# Fitting a minibinder to an archaeal AsnC family regulator

The target is an AsnC family transcriptional regulator from Archaea.

Target sequence: MDDIDKKIVFLLIKNARLSLQDIADKIGVSKATVGNRLKNLEKNAIIDYKARVDFNLFSMDDVIVGLDIMPEKYIDAIEKISRLEFVIELYLTSGDHVAIARIISDKNEVQDKIAMIGRIDGVRKIYPAFVQKIVK

Starting binder sequence: MPRELSPFELLLFYFNNLARKYPGHADRIRAARREFAERYRRIDDGDDAAKRRLVRETTDYLAELVAWLESQ

Predicted structure:
């Protein structure tokens, strides 16, 4: 990965709907170069493309959940959490939490979904942070 | 989850978490991580029983390490 690849990635994380020509113009390289680099980036570095949504407009909760998991159960717990359909993102993290999940739920179901995660064997404590507003 | 993470790789991420959470013990934690990672690398790719044994041993080590770190 070089400086051209970085420039492409940083344009796309700000606006993933940019055309190849838009990227080429902004970086000062050919459209063909961008196309070739992007093919490789999509195989090796870009995980996926996702919309960022204000779920309050849909009467839903967007919850970022910190997880404290016992090492004895960590492998099994991560696997179980990763299979939950309402868990839309799951990160293995270094810091206060061994993992962070992002869940999306109808407001009337969100407490049950948080409780479901908390009942997974090995999950010692959960730290839900309800997204009130996406500022950036 | 990325579908490419093995059980042993998950345990290596747990070591990384502990090293950041307890910076006063980070060198010890990273040294242990390196030792387990080297032992895993030496296991023949097809020897699933040896891999499972090392996963269990590494898990047990992490459980003891966490208990010790939390008692400090």
């Amino acid at each position: 990965m070089d400086d051209i690849d970085k420039k492409i990635v940083f344009l796309l994380i700000k606006n993933a709907r940019l055309s190849l020509q838009d990227i080429a113009d902004k970086i000062g390289v050919s459209k063909a170069t961008v196309g070739n680099r992007l093919k490789n980036l999509e195989k090796n570095a870009i995980i996926d493309y996702k919309a960022r949504v204000d779920f309050n407009l849909f009467s839903m909760d967007d919850v970022i959940v910190g997880l404290d998991i016992m090492p004895e159960k960590y492998i099994d717990a991560i696997e179980k959490i990763s299979r939950l359909e309402f868990v839309i993102e799951l990160y293995l993290t270094s810091g206060d939490h061994v993992a962070i999940a992002r869940i999306i739920s109808d407001k009337n179901e969100v407490q049950d979904k948080i409780a479901m995660i908390g009942r997974i064997d090995g999950v010692r404590k959960i730290y839900p942070a309800f997204v009130q507003k996406i500022v950036k | 989850m990325p579908r490419e993470l093995s059980p042993f790789e998950l345990l290596l991420f747990y070591f990384n978490n502990l090293a950041r959470k307890y910076p006063g013990h980070a060198d010890r934690i990273r040294a242990a991580r390196r030792e387990f990672a080297e032992r895993y690398r030496r296991i023949d790719d097809g020897d699933d029983a040896a891999k499972r044994r090392l996963v269990r041993e590494t898990t047990d080590y992490l459980a003891e390490l966490v208990a010790w770190l939390e008692s400090q």

The site on the target combines a hydrophobic helical patch (Y74, I75, I78), a loop carrying P71 and E72, strand residues I69, L92 and V98, and a loop from T93 to H97 that offers backbone hydrogen bonds. The 72-residue binder meets it mainly through helices 1 and 3.

All structures and binding effects here are predictions from evaluating computer-built interfaces, not measurements. Substitutions are always in the binder, and each mutant is compared with the running best, initially the starting design.

## 1. What do P7Y, Y14Q, V66L and E70M do together?

In helix 1, binder P7 touches target I75, while Y14 hydrogen-bonds to the backbone of target I69 and lies against target P71, Y74 and V98. In helix 3, binder V66 touches target P71, and E70 forms a salt bridge with target R124.

Predicted binding is far weaker, and the model finds no reliable placement for the mutant. Losing the tyrosine ring and the salt bridge may both matter, but their effects cannot be separated.

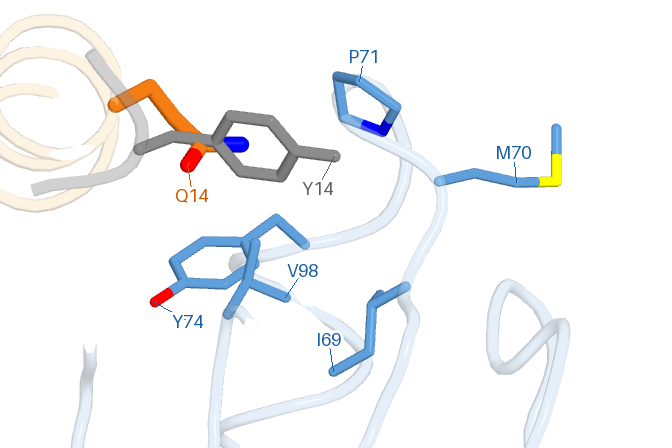
Y14Q near target I69, P71, Y74 and V98, with the old side chain gray, the new one orange and target residues blue. Only one of the repeated predictions is pictured each time, with dashes for its possible hydrogen bonds; a bond that most other predictions lack is treated as absent in the text.

## 2. How do L11R and N17R affect the design?

Both lie in helix 1. Binder L11 rests on target I75, and N17 hydrogen-bonds to the backbone of target T93, G95 and H97 while touching target S94 and V98.

By the model, this mutant is much less likely to bind. Its position on the target is uncertain. Long, charged arginines may suit neither the hydrophobic patch nor the close fit against the loop.

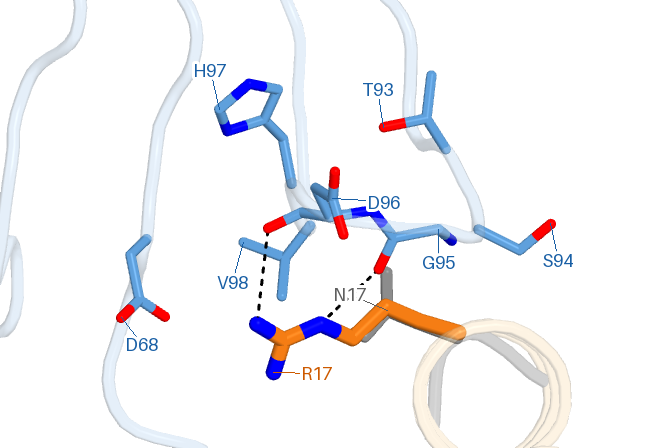
N17R beside target D68 and T93 through V98.

## 3. What happens with N17H?

This substitution changes only the asparagine that bonds to the backbone of target T93, G95 and H97.

It is predicted to boost binding, and the mutant becomes the running best. Binder H17 keeps the bonds to target G95 and H97 and nestles against target S94, H97 and V98. The bond to target T93 goes, as does one between the backbone of binder N16 and target S94. The ring probably compensates by combining polar atoms with a broader packing surface.

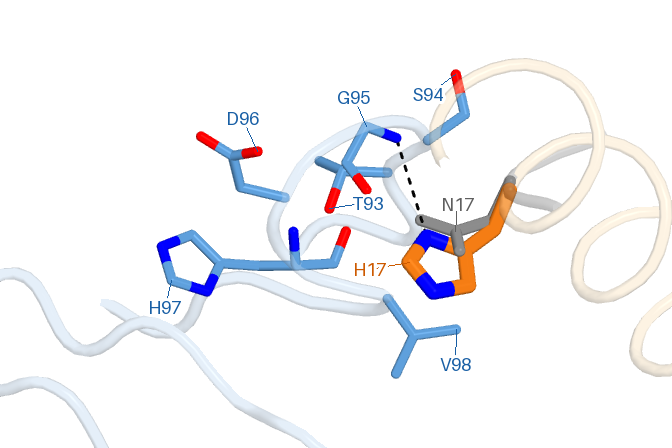
N17H beside target T93 through V98.

## 4. What does L11F change?

Binder L11 lies against target I75, and phenylalanine is a larger hydrophobic residue.

Predicted binding is much weaker. F11 still touches target I75, but binder P7 no longer does. The rigid ring may disturb how neighboring helical turns share that isoleucine.

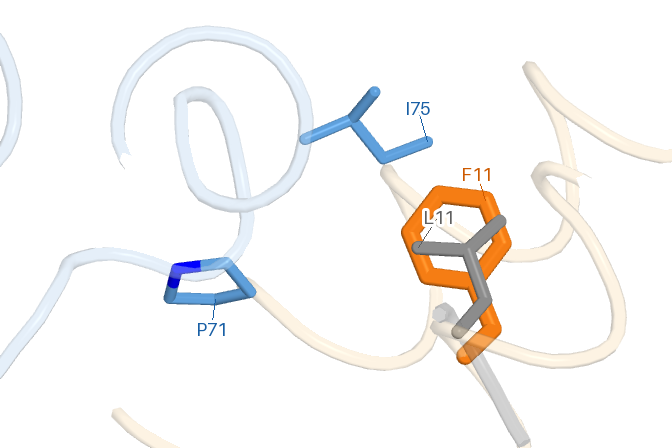
L11F with target P71 and I75.

## 5. How does L11F fare alongside H17S?

Binder L11 contacts target I75, while H17 bonds to the backbone of target G95 and H97.

The pair is predicted to diminish binding sharply, and no dependable complex emerges. Serine may be too small to replace the ring, but L11F already does great harm alone, so the cost of H17S is unclear.

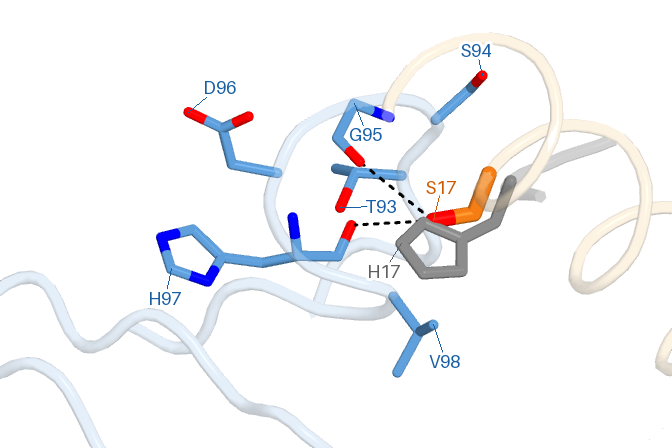
H17S beside target T93 through V98.

## 6. What follows from E4G, F13Y, D60A and E64G?

Binder F13, in helix 1, touches target L92. Binder E4 in the opening loop and D60 and E64 in helix 3 have no lasting target contact.

The model rates this mutant more likely to bind, and all four substitutions carry forward. Y13 still touches target L92, the other three make no steady contact, and binder P2 loses its contact with target I47. These contacts do not explain the gain. Removing three negative charges could contribute, as could the added hydroxyl.

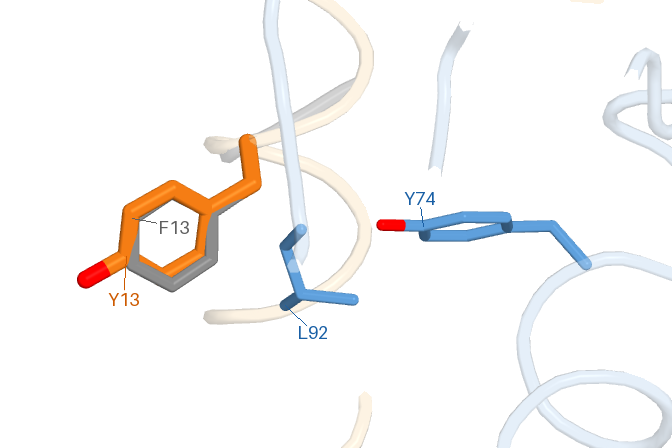
F13Y with target Y74 and L92.

## 7. What is the effect of L10M, Y14H, N16G and V66E?

Binder L10, in helix 1, now sits against target Y74, I75 and L92. Y14 bonds to the backbone of target I69, N16 grazes target S94, and V66 touches target P71.

Predicted binding becomes far weaker. H14 keeps its packing but lacks the backbone bond, and M10 trades target L92 for I78. E66 forms a salt bridge with target R124 but approaches the negative target D68. Binder K21 and L62 lose touch with target G95 and P71, respectively. The missing bond, charge repulsion and a helix-loosening glycine are all plausible causes.

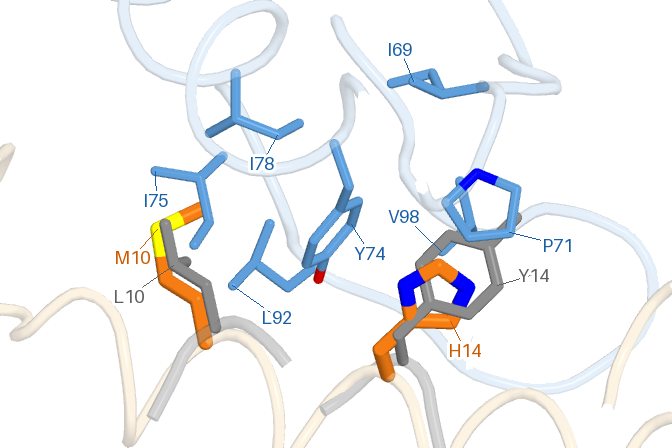
Y14H and L10M among target I69, P71, Y74, I75, I78, L92 and V98.

## 8. What does Y13P do?

Binder Y13 leans on target L92 from the middle of helix 1.

Proline is predicted to diminish binding greatly. P13 still reaches target L92, but binder L10 swaps packing against target Y74 for a backbone hydrogen bond, and binder K21 leaves target G95. Proline lacks the amide hydrogen a helix uses, so it probably distorts this binding surface.

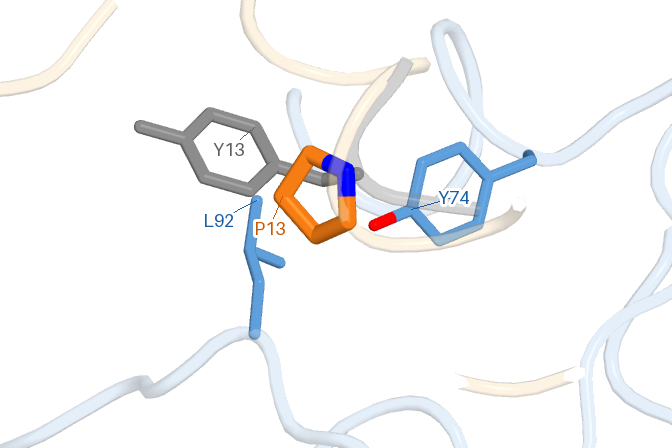
Y13P with target Y74 and L92.

## 9. How do M1S and P2L play out?

In the opening loop, binder M1 touches target E79 and makes a backbone hydrogen bond to it, while P2 touches target S82.

Predicted binding is stronger, and both substitutions join the running best. S1 has no stable contact, but L2 reaches target I78. Leucine plausibly extends coverage of the hydrophobic patch, though the two changes are not tested apart.

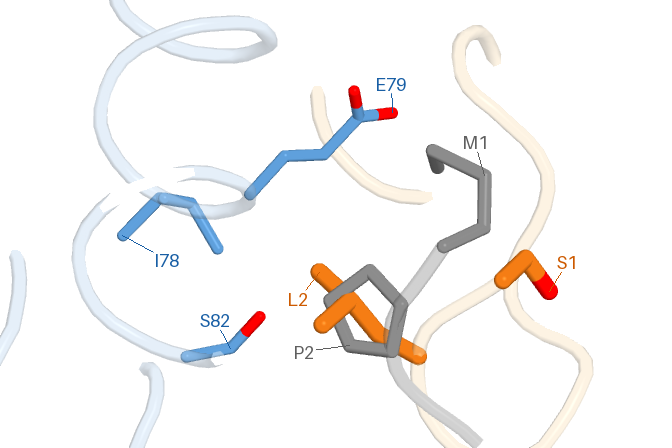
P2L and M1S near target I78, E79 and S82.

## 10. What comes of P7L, L11I, R20T and T59K?

Binder P7 and L11 share target I75. R20, in helix 1, hydrogen-bonds to target S94 and touches target G95, while T59 in helix 3 meets target E72.

This mutant is far less likely to bind, by the model. The replacements keep those contacts and K59 adds target I75, but binder A63 parts from target E72. So small a change in contacts does not account for the drop.

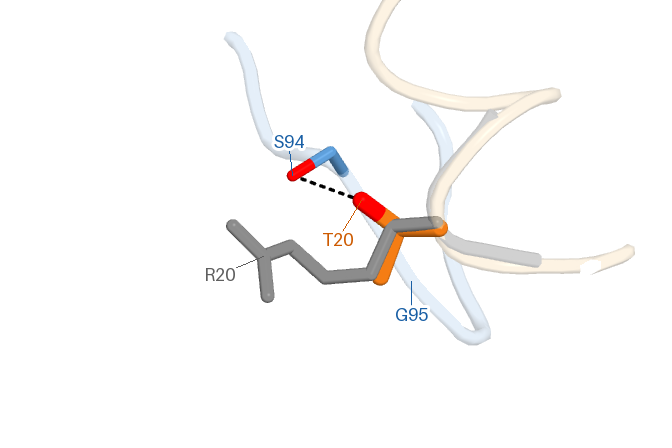
R20T with target S94 and G95.

## 11. What difference does L2F make?

Binder L2 reaches from the opening loop to target I78.

Predicted binding is weaker. F2 holds no steady contact, which suggests that the ring cannot settle where leucine does and that the contact with target I78 is useful.

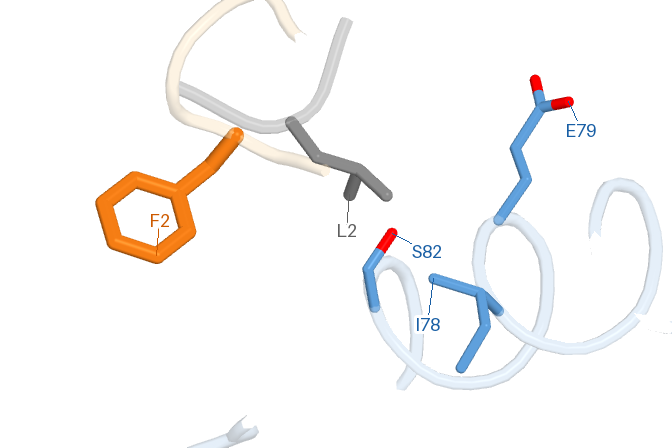
L2F near target I78, E79 and S82.

## 12. How does the design respond to L10Y, Y14M, N16Y and V66R?

Binder L10 covers target Y74, I75 and L92, and Y14 joins ring packing with its bond to target I69. N16 skims target S94, and V66 meets target P71.

The set is predicted to diminish binding severely, leaving no trustworthy pose to inspect. Crowding at binder position 10 and loss of the tyrosine at 14 are possible reasons.

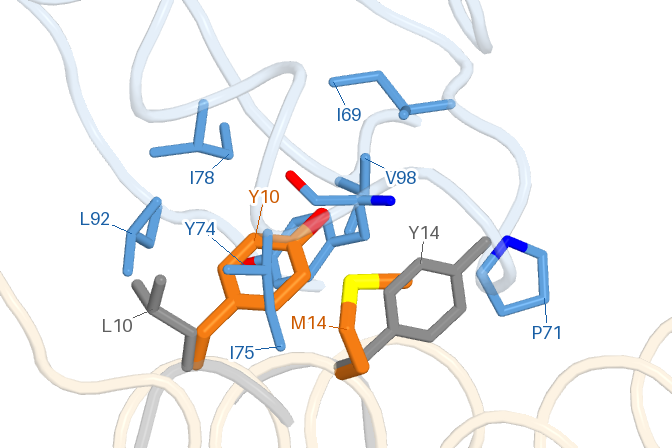
Y14M and L10Y, overlaid on the earlier design's pose, near target I69, P71, Y74, I75 and L92.

## 13. What does A63S bring?

Binder A63, in helix 3, sits against target E72.

Predicted binding is about the same, so the running best keeps alanine. S63 retains the contact and adds a hydrogen bond to target E72. That bond may merely replace ones both groups would make with water.

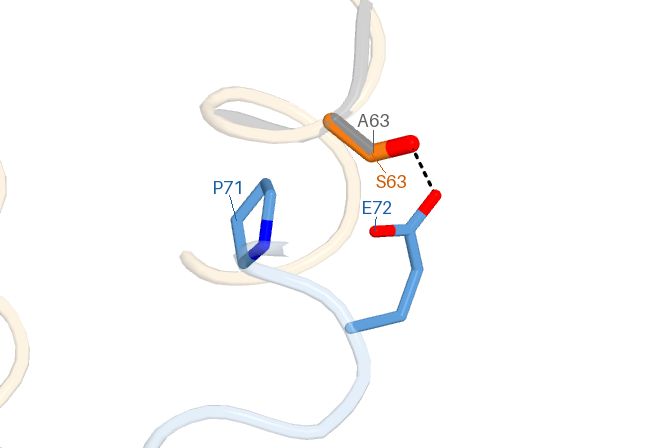
A63S with target P71 and E72.

## 14. What results from P7T, L11M, Y13L and E70D?

Binder P7 and L11 touch target I75, Y13 touches target L92, and E70 pairs with target R124.

The model makes this mutant much less likely to bind. T7, L13 and D70 keep their partners, but M11 only brushes target I75. Binder T59 gains contact with target P71 as binder V66 loses it. Looser packing may be responsible, with no single substitution clearly at fault.

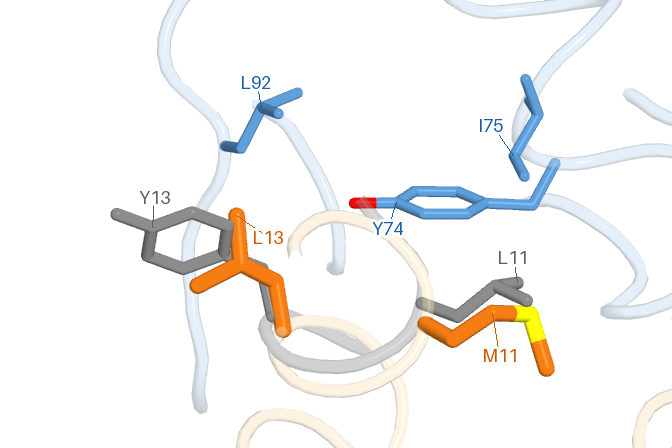
Y13L and L11M near target Y74, I75 and L92.

## 15. How does L11Q compare?

Binder L11 presents a nonpolar side chain to target I75, whereas glutamine has a polar tip.

Predicted binding is essentially unchanged, and leucine stays. Q11 still lies against target I75, and binder L10 gains a backbone hydrogen bond to target Y74. Set beside L11F, this suggests that shape and flexibility matter more here than hydrophobicity.

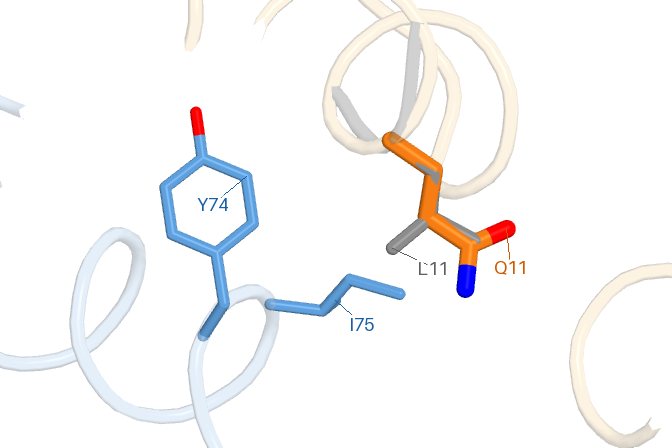
L11Q with target Y74 and I75.

## 16. What do S6T, N16D, D27A and A37K change?

Binder N16 only grazes target S94. Binder S6 in the opening loop and D27 and A37 in helix 2 make no persistent target contact.

By the model, the mutant is about as likely to bind, and it is not carried forward. D16 remains marginal and the others gain no contacts, which probably explains the tolerance.

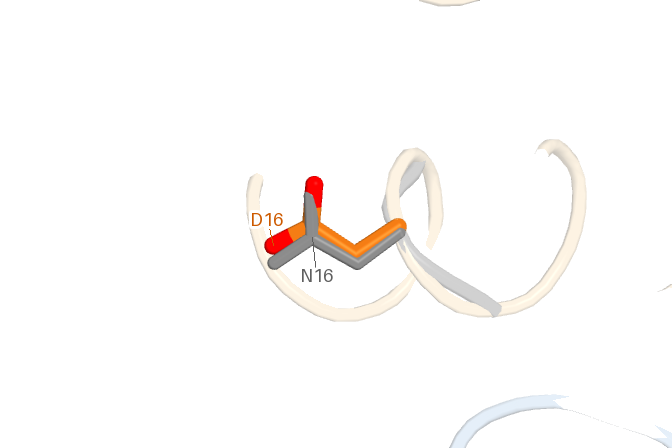
N16D, with no target residue near enough to be drawn.

## 17. What happens with L10I, Y14V, H17S and V66F?

Binder L10 lies on the hydrophobic patch and V66 on target P71. Y14 bonds to the backbone of target I69, H17 to that of target G95 and H97, and both rings touch target V98.

Predicted binding is far weaker. I10 keeps its partners and F66 adds target R124, but those backbone bonds and both contacts with target V98 vanish. S17 bonds to the backbone of target T93 instead. Binder K21 leaves target G95 and nears the like-charged target R124. The shorter side chains at 14 and 17 probably underfill the site.

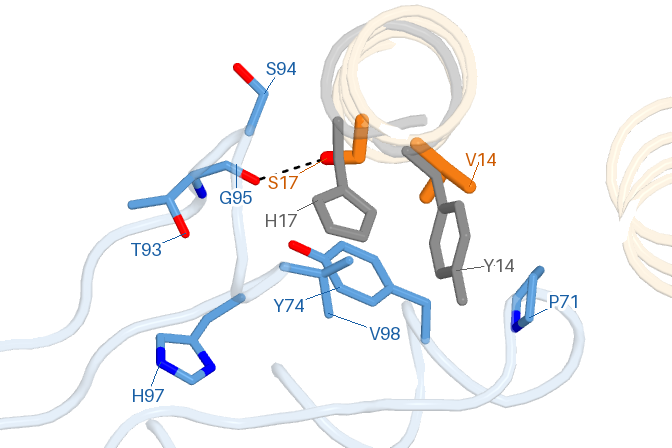
H17S and Y14V among target P71, Y74, T93, S94, G95, H97 and V98.

## 18. How do L11I, K21M, T59F and A63P act together?

In helix 1, binder L11 touches target I75 and K21 touches target G95. Binder T59 and A63 both meet target E72.

Together they are predicted to diminish binding greatly. F59 and P63 both add target P71, and F59 also reaches target I75. However, binder P7 and I11 lose target I75, and M21 scarcely reaches target G95. The bulky ring may displace helix 1, and proline may bend helix 3.

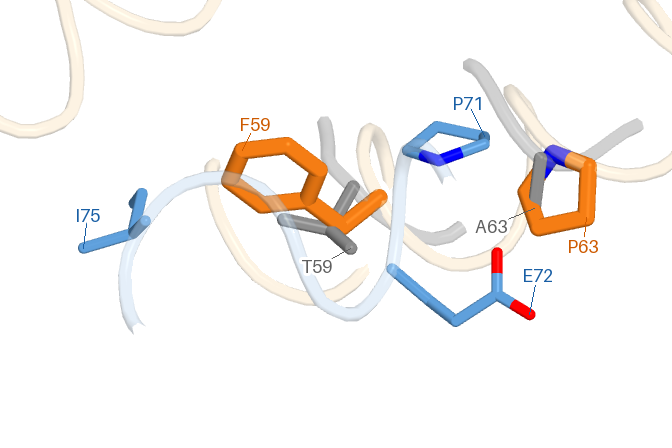
T59F and A63P with target P71, E72 and I75.

## 19. What is the effect of P7R, L10A, A63Y and V66I?

Binder P7 touches target I75, and L10 spans target Y74, I75 and L92. Binder A63 and V66 meet target E72 and P71, respectively.

The mutant is far less likely to bind, by the model, which cannot place it with confidence. Alanine may leave a gap at position 10, while arginine and tyrosine may crowd positions that held compact residues.

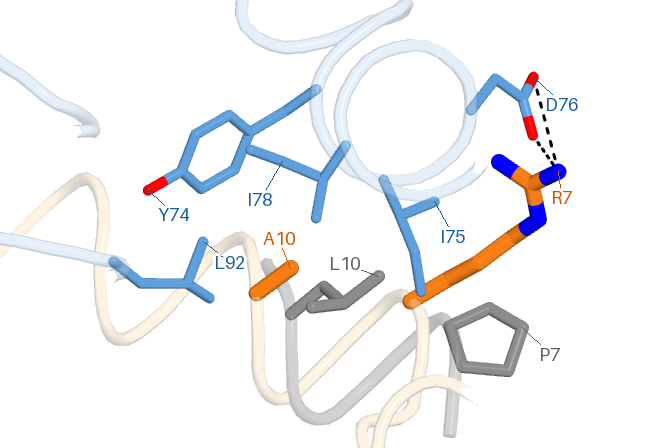
L10A and P7R near target Y74, I75, D76, I78 and L92.

## The resulting design and what the target wants

The overall best is mutant 9, which carries M1S, P2L, E4G, F13Y, N17H, D60A and E64G. Its predicted binding is far stronger than the starting design's, and its interface is modelled with confidence.

Final binder sequence: SLRGLSPFELLLYYFNHLARKYPGHADRIRAARREFAERYRRIDDGDDAAKRRLVRETTAYLAGLVAWLESQ

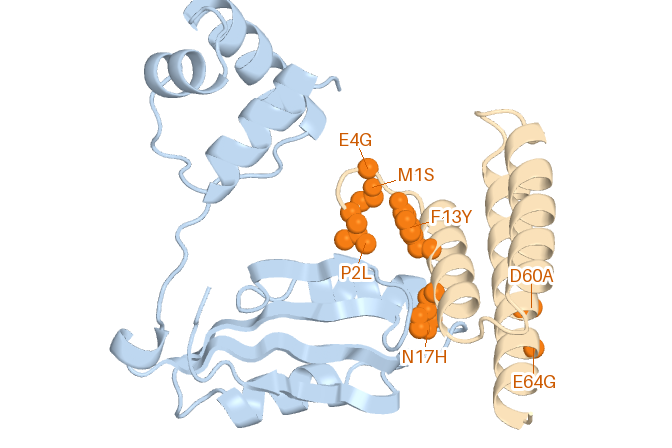
The whole final complex, with the target pale blue, the binder pale orange and side chains that differ from the start as orange spheres.

The predictions favor an unbroken helix 1 with rings that both pack and hydrogen-bond. Binder H17, against target S94, G95, H97 and V98, has the clearest support. Binder Y14, bonded to the backbone of target I69, also looks important, although every replacement comes with other substitutions. Binder R20 and K21 extend the contact along the loop at target S94 and G95.

Over target Y74, I75, I78 and L92, the favored binder has leucines at 2 and 10, proline at 7, leucine or glutamine at 11, and an aromatic ring at 13. Its helix 3 sets modestly sized T59, L62, A63 and V66 against target P71 and E72, tolerates serine at 63, and pairs an acidic residue at 70 with target R124.

The predictions argue against phenylalanine at binder positions 2 and 11, proline in the middle of a contacting helix and, less directly, small side chains at 14 and 17. An extra contact or hydrogen bond is not enough by itself: they favor side chains that fit without displacing their neighbors.